A nanobody against a GIY-YIG domain-containing protein

The target is a GIY-YIG domain-containing protein from Bacillota, possibly just one domain of it, with the sequence: MCYTYILKCSDGTYYTGWTNDLDKRLKAHNGGKSGAKYTRNRRPVTLVYYEEFQGKQEAMKREYAIKQLTRKEKENLIKENNMQQKDSQDTERGSEQNQNL

The starting binder is a nanobody (VHH) with the sequence: QVQLQESGGGLVQPGGSLRLSCAASGFTFSDHVMSWVRQAPGEGREWVSSILSGGTYKFYAKSVKGRFTIARDNVKNTLYLLMDSLKSDDTAVYYCAKMKGFSLSTGGSWGQGTQVTVSS

Co-folded model of the target and the binder:
Amino acid sequence: MCYTYILKCSDGTYYTGWTNDLDKRLKAHNGGKSGAKYTRNRRPVTLVYYEEFQGKQEAMKREYAIKQLTRKEKENLIKENNMQQKDSQDTERGSEQNQNL
Amino acid sequence: QVQLQESGGGLVQPGGSLRLSCAASGFTFSDHVMSWVRQAPGEGREWVSSILSGGTYKFYAKSVKGRFTIARDNVKNTLYLLMDSLKSDDTAVYYCAKMKGFSLSTGGSWGQGTQVTVSS
């Protein structure tokens, strides 16, 4: 399976990516010299959105589409997923509402 | 064909505990995020918890965090929900779900559910 995902960074900004292994990718974003340059300086990061696809091309296409969204549009997308609401004490904080997804 | 069969529901007193199980077949269980969703009488479905395919990353609704524990066994293709400190508000049908995203609107596959009733 392949995934398109959004992370909420510690400064409240969002990072969009794709992966074929969501567990491994989340570990990489929060650990050591791995992950992405953007997220290394903004740890901890929290998964606030994922979308599952059969193939790499679909996940990459969705990643590109999400990257074209405004911040408000991304927040609306994440709010539609808010059935996934997490405890407010999970990873923090920046932009609001989607804490602890 | 995705098949999900929940079990372990029942009647318990407030403060009690239950363990729900979900037997999965018809797909590669270890490749998917798995979730629990519940529906109280007369209400819409509410996401409860999700666990990523590797089993390390777990996510909980605010209403259940600290009381419920999600787990998976990728060898036995089984999803679990350990429910402690149960309250009357936890009374619902609990569904095992293979969801394509955190939102119910992304679609997915659901079991038939197992009834949990918390009553004095």
């Amino acid at each position: 399976m392949c995934y398109t995902y959004i992370l909420k960074c510690s400064d409240g900004t969002y990072y969009t990516g794709w992966t074929n292994d969501l567990d491994k990718r989340l570990k990489a974003h929060n650990g050591g010299k791995s992950g992405a340059k953007y997220t290394r300086n903004r740890r901890p990061v929290t998964l606030v959105y994922y979308e599952e696809f059969q193939g790499k091309q679909e996940a990459m296409k969705r990643e590109y589409a999400i990257k074209q969204l405004t911040r408000k549009e991304k927040e609306n997308l994440i709010k539609e997923n808010n059935m996934q609401q997490k405890d407010s004490q999970d990873t923090e904080r920046g932009s609001e509402q989607n804490q602890n997804l | 064909q995705v098949q999900l069969q929940e079990s372990g529901g029942g009647l318990v007193q407030p403060g009690g505990s239950l363990r729900l199980s979900c037997a999965a077949s018809g797909f590669t269980f270890s490749d998917h995020v798995m979730s629990w969703v519940r529906q109280a009488p007369g209400e819409g479905r509410e996401w409860v918890s999700s666990i990523l395919s590797g089993g390390t990353y777990k996510f909980y609704a605010k209403s259940v965090k600290g009381r419920f524990t999600i787990a998976r066994d990728n060898v036995k293709n089984t999803l679990y929900l350990l429910m402690d400190s149960l309250k009357s508000d936890d009374t619902a049908v609990y569904y095992c779900a293979k969801m394509k995203g955190f939102s119910l609107s992304t679609g997915g596959s659901w079991g038939q559910g197992t009834q949990v009733t918390v009553s004095s």

The site combines target strands, carrying Y3 and the stretch from L47 to E52, with helical residues that include L22, D23, L26, K27, E80 and N81. At the start, the binder's CDR1 loop meets target M1, Y3, Y50 and E52. CDR2 covers target L47 and the helix around D23, while CDR3 follows the target strand from L47 to E52 and reaches E80 and N81.

Every verdict on binding comes from rating a predicted interface, so structures and outcomes alike are computed, not measured. Residues are numbered sequentially along each chain, without an antibody numbering scheme. Each variant makes one swap in the template, meaning the best binder so far, and replaces it only if predicted to be better.

The swap L104->M, in CDR3, leaves predicted binding about the same. Neither leucine nor methionine makes a lasting contact with the target, so although the pose shifts, there is no evident interaction to gain or lose. The starting design remains the template.

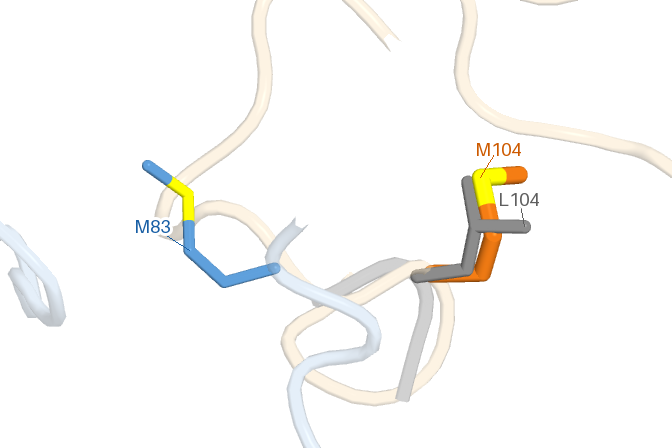
Binder swap L104->M near target M83, with the old side chain in gray, the new one in orange and the target in blue. Each close-up shows one of several predicted models, with close polar atoms joined by dashes; some don't hold up in repeat predictions, and the text doesn't count them.

L52->Y, in CDR2, is strongly disfavored by the calculation. The leucine rests against target L22, D23 and L47, a largely hydrophobic patch where helix meets strand. With tyrosine, the binder cannot be placed reliably, so its new contacts are unknown. A rigid ring with a polar tip may be a poor match for a space that suits leucine.

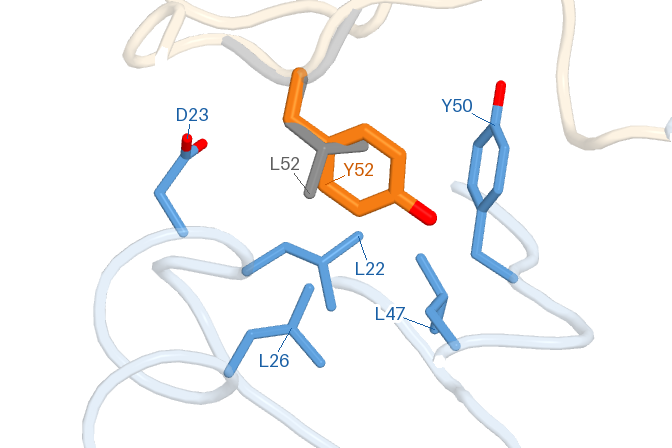
Binder swap L52->Y, laid onto the template's pose, with target L22, D23, L26, L47 and Y50.

F102->A, in CDR3, is expected neither to help nor to hurt. The phenylalanine lies across target L47, V48, Y49, Y50 and N81. Alanine gives up L47 and V48 but keeps the others and forms a backbone-to-backbone hydrogen bond with Y50. As the pose adjusts, binder W47 meets target N82, and binder M99 loses its backbone hydrogen bond to target Y50. The gains may offset the losses, which would explain how so well-connected a ring can be spared. The template keeps F102.

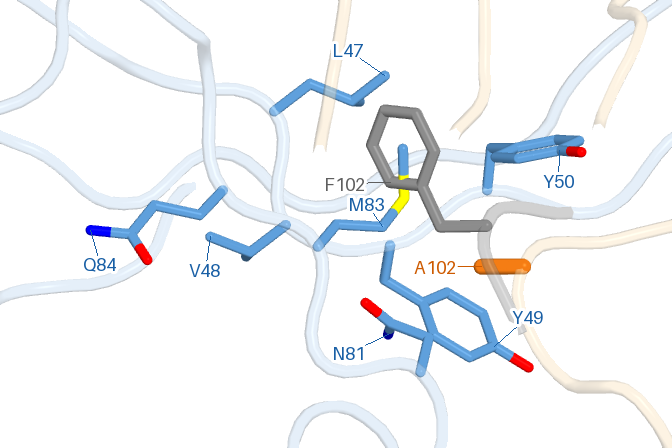
Binder swap F102->A with target L47, V48, Y49, Y50, N81, M83 and Q84.

The V33->P variant, altered in CDR1, is predicted to bind more tightly. Valine touches only target Y50, whereas proline sits against both Y3 and Y50. Proline rings often pair well with aromatic faces, and they also restrict a loop's backbone; either effect could contribute. The gain comes even though the shifted pose loses the hydrogen bonds from binder D31 to target Y3 and from binder H32 to target E52, along with the contact of binder L52 with target D23. This variant becomes the template.

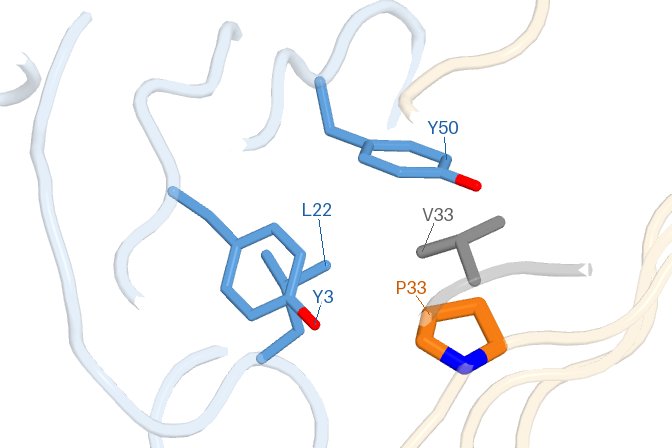
Binder swap V33->P with target Y3, L22 and Y50.

The calculation is indifferent to M99->L, in CDR3. In the template, methionine only grazes target Y50 and E52, and leucine does the same. The choice between these hydrophobic side chains seems to matter little at so marginal a contact, and M99 stays.

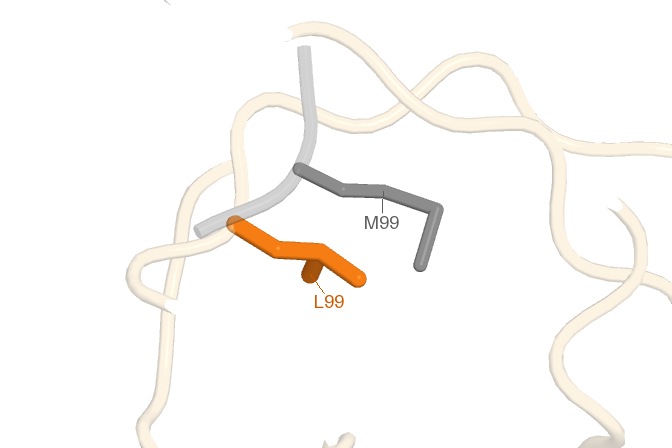
Binder swap M99->L, with no target residue close enough to be drawn.

L52->V is expected to hurt badly. Leucine now contacts target L22 and L47, and the valine variant yields no dependable pose. Valine is also hydrophobic, but it is shorter and branches next to the backbone, so it may fail to span the patch. Since the larger tyrosine also fares poorly, the position appears to need leucine's particular length and shape.

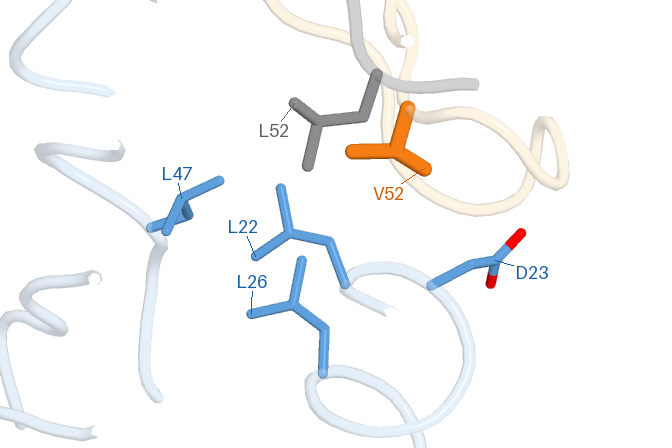
Binder swap L52->V with target L22, D23, L26 and L47.

S103->N, in CDR3, is favored by the calculation. Serine only brushes target E80 and N81 in the template. With asparagine the pose moves, and the residue settles against N81 and makes a backbone hydrogen bond to it. A somewhat longer polar side chain plausibly engages this polar end of the helix better. N103 joins P33 in the template.

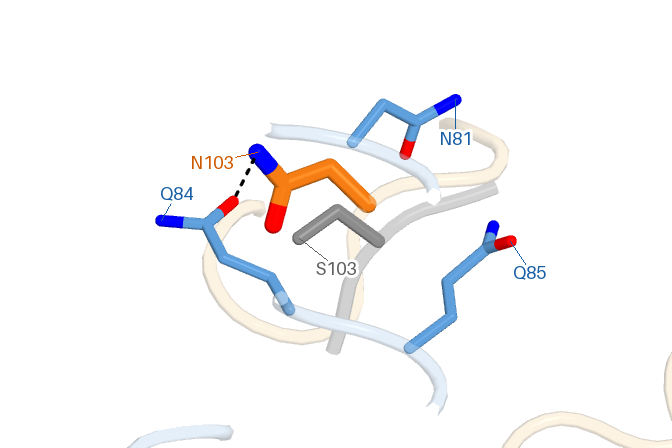
Binder swap S103->N, with the old binder laid onto the new pose, beside target N81, Q84 and Q85.

With N103->L, the nanobody is predicted to bind more weakly. In a shifted pose, leucine keeps both the packing and the backbone hydrogen bond with target N81, and it also leans on E80, so lost contact does not explain the result. Chemistry may: leucine is close to asparagine in size, but its side chain offers no hydrogen bonding to a neighboring carboxylate or amide. N103 is retained.

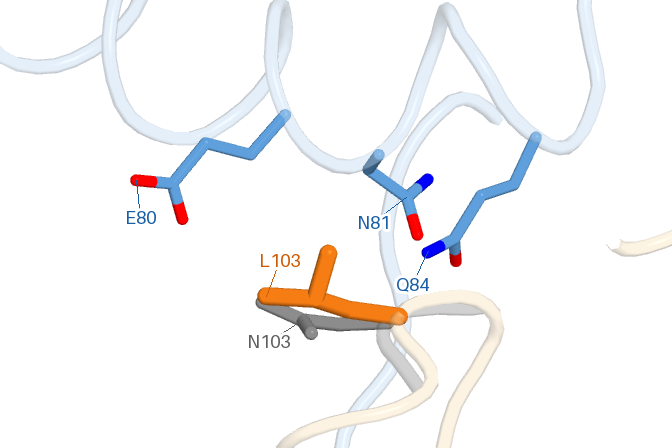
Binder swap N103->L, with the old binder laid onto the new pose, beside target E80, N81 and Q84.

The calculation disfavors G107->R, in CDR3. Neither residue holds a steady contact with the target, and the altered pose adds a contact between binder Y57 and target N98. These contacts do not account for the decline. Perhaps the loop relies on the backbone freedom of glycine, which the template keeps.

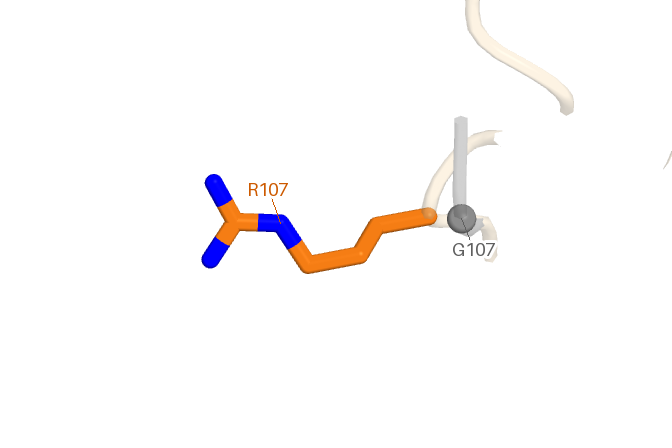
Binder swap G107->R, with the old binder laid onto the new pose and no target residue near enough to show.

T56->I, in CDR2, makes no appreciable difference to predicted binding. Threonine has a glancing contact with target D23 that isoleucine does not sustain, while a shift in pose brings binder W47 against target N82. The position looks peripheral, and the swap is not carried forward.

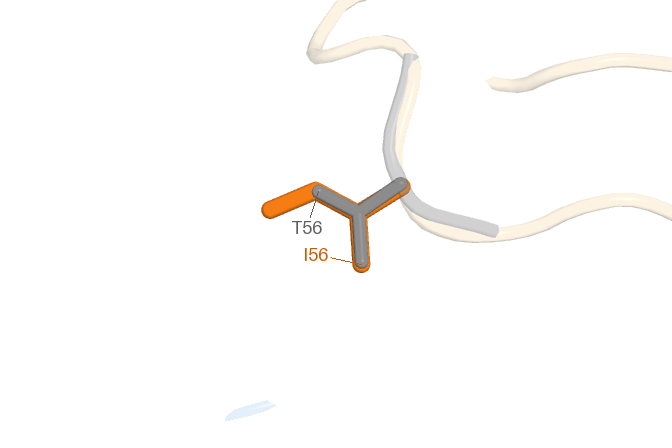
Binder swap T56->I, with the old binder laid onto the new pose and no target residue within drawing range.

The F102->W variant is predicted to bind far more weakly. Where phenylalanine reaches target L47, V48, Y49, Y50 and N81, tryptophan keeps only L47 and Y50, and the pose changes. Given that alanine was tolerated in an earlier template, the likely problem is excess bulk. The larger indole may keep CDR3 from lying close along the target strand. F102 stays.

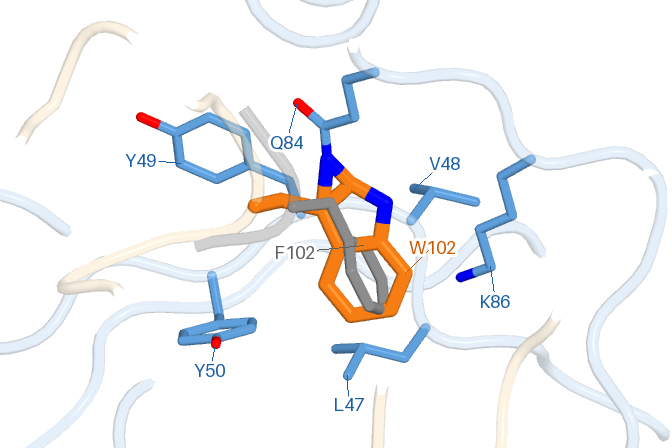
Binder swap F102->W, with the old binder laid onto the new pose, beside target L47, V48, Y49, Y50, Q84 and K86.

K100->M, in CDR3, is heavily disfavored by the calculation. Lysine pairs its backbone with that of target E52 and also lies against that residue. Methionine preserves the backbone hydrogen bond but loses the packing as the pose shifts. The swap also removes a positive charge beside a glutamate, so weaker electrostatic attraction may contribute, although the model shows no salt bridge from K100. The lysine is kept.

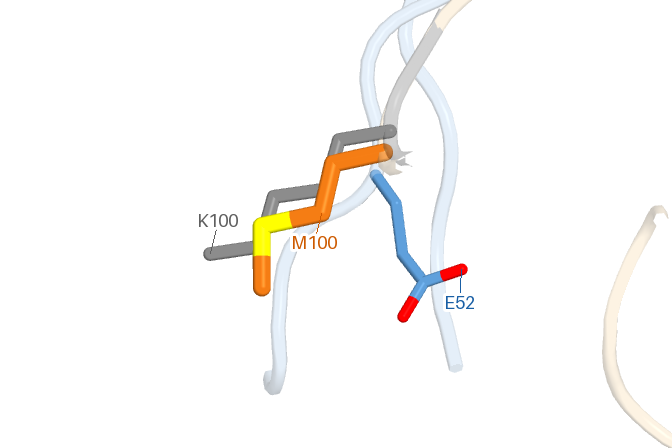
Binder swap K100->M, with the old binder laid onto the new pose, beside target E52.

F59->M, in CDR2, is expected to hurt a great deal. Phenylalanine presses on target L47, which methionine hardly reaches. The pose moves, and binder F102 loses its contact with target Y49. A broad, rigid ring probably covers L47 better than a flexible chain does, and it may also steady the binder's orientation. The template retains F59.

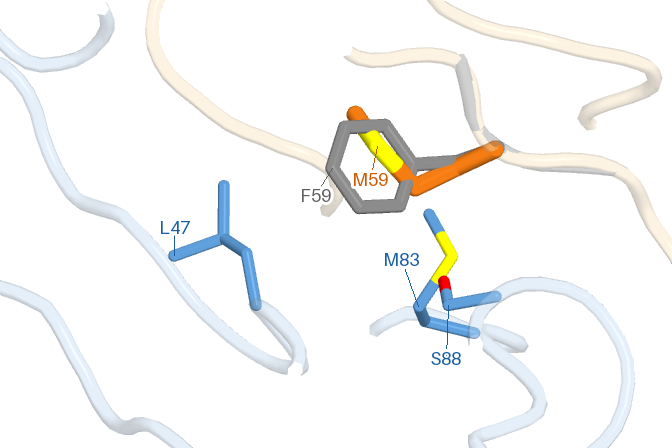
Binder swap F59->M, with the old binder laid onto the new pose, beside target L47, M83 and S88.

S53->A, in CDR2, is expected to help. Serine and alanine both make a backbone hydrogen bond to target D23, so beyond a shift in pose the contacts offer no explanation. The serine side chain bonded to D23 in the starting design but no longer does so in the template. Removing an idle hydroxyl could lower the cost of shedding water at the interface. The template now carries P33, A53 and N103.

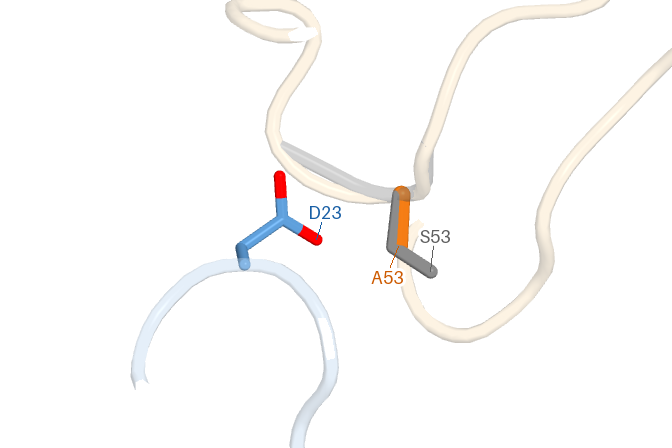
Binder swap S53->A, with the old binder laid onto the new pose, beside target D23.

P33->V, which restores the starting residue, is predicted to weaken binding. Valine keeps target Y50 but loses Y3. The pose shifts and earlier hydrogen bonds return, linking binder D31, H32 and M99 to target Y3, E52 and Y50, respectively. They apparently do not make up for the proline, which is now preferred to valine in two different backgrounds and stays in the template.

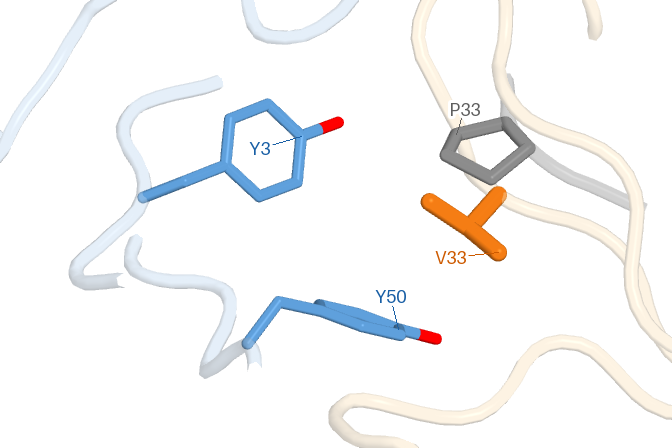
Binder swap P33->V with target Y3 and Y50.

The calculation strongly disfavors P33->L. Like valine, leucine contacts target Y50 without engaging Y3. In the changed pose, binder L52 regains target D23, but binder F102 comes away from target L47. A larger hydrophobic side chain is thus no substitute, which suggests that proline's advantage lies in its compact ring or its constrained backbone.

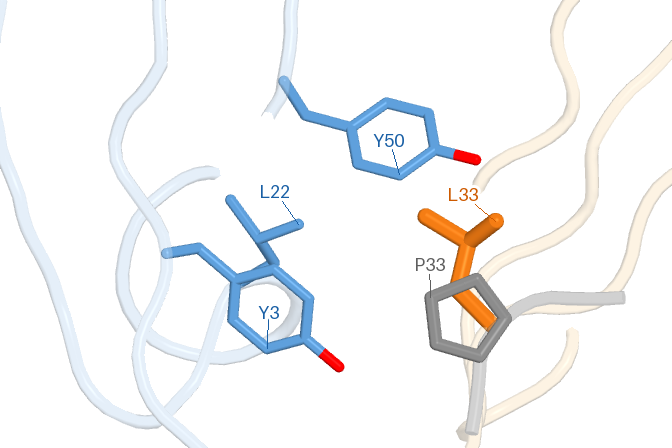
Binder swap P33->L with target Y3, L22 and Y50.

The best design overall combines V33->P, S53->A and S103->N. It is predicted to bind far more tightly than the starting nanobody, though its modelled interface is only moderately confident. Its sequence is: QVQLQESGGGLVQPGGSLRLSCAASGFTFSDHPMSWVRQAPGEGREWVSSILAGGTYKFYAKSVKGRFTIARDNVKNTLYLLMDSLKSDDTAVYYCAKMKGFNLSTGGSWGQGTQVTVSS

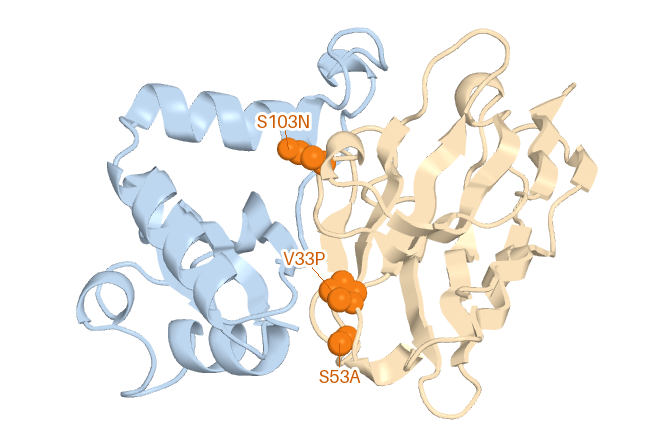
The whole final complex, with the target in pale blue, the binder in pale orange and the changed side chains P33, A53 and N103 as orange spheres.

The predictions favor a binder that fits closely over the target's hydrophobic surface around L47 and Y50. That means proline at binder position 33 against target Y3 and Y50, leucine at 52 bridging target L22 and L47, and phenylalanine at 59 covering target L47. Binder F102 lies along the target strand from L47 to Y50, although this position seems to accept a small side chain much more readily than a larger one.

Around that core, the predictions favor polar recognition. The backbones of binder A53 and G54 bond to target D23, with alanine preferred to serine at 53, and binder Y57, never varied, rests on the same helix. Position 100 does better with lysine beside target E52, and position 103 with asparagine, which in the final model hydrogen bonds to target E80 and the backbone of N81.

The swaps expected to hurt, and so to be avoided, are tyrosine or valine at binder position 52, valine and especially leucine at 33, tryptophan at 102, methionine at 59 or 100, leucine at 103, and arginine in place of G107, even though that residue has no steady hold on the target. The swaps tried at the peripheral positions 56, 99 and 104 offer no predicted gain.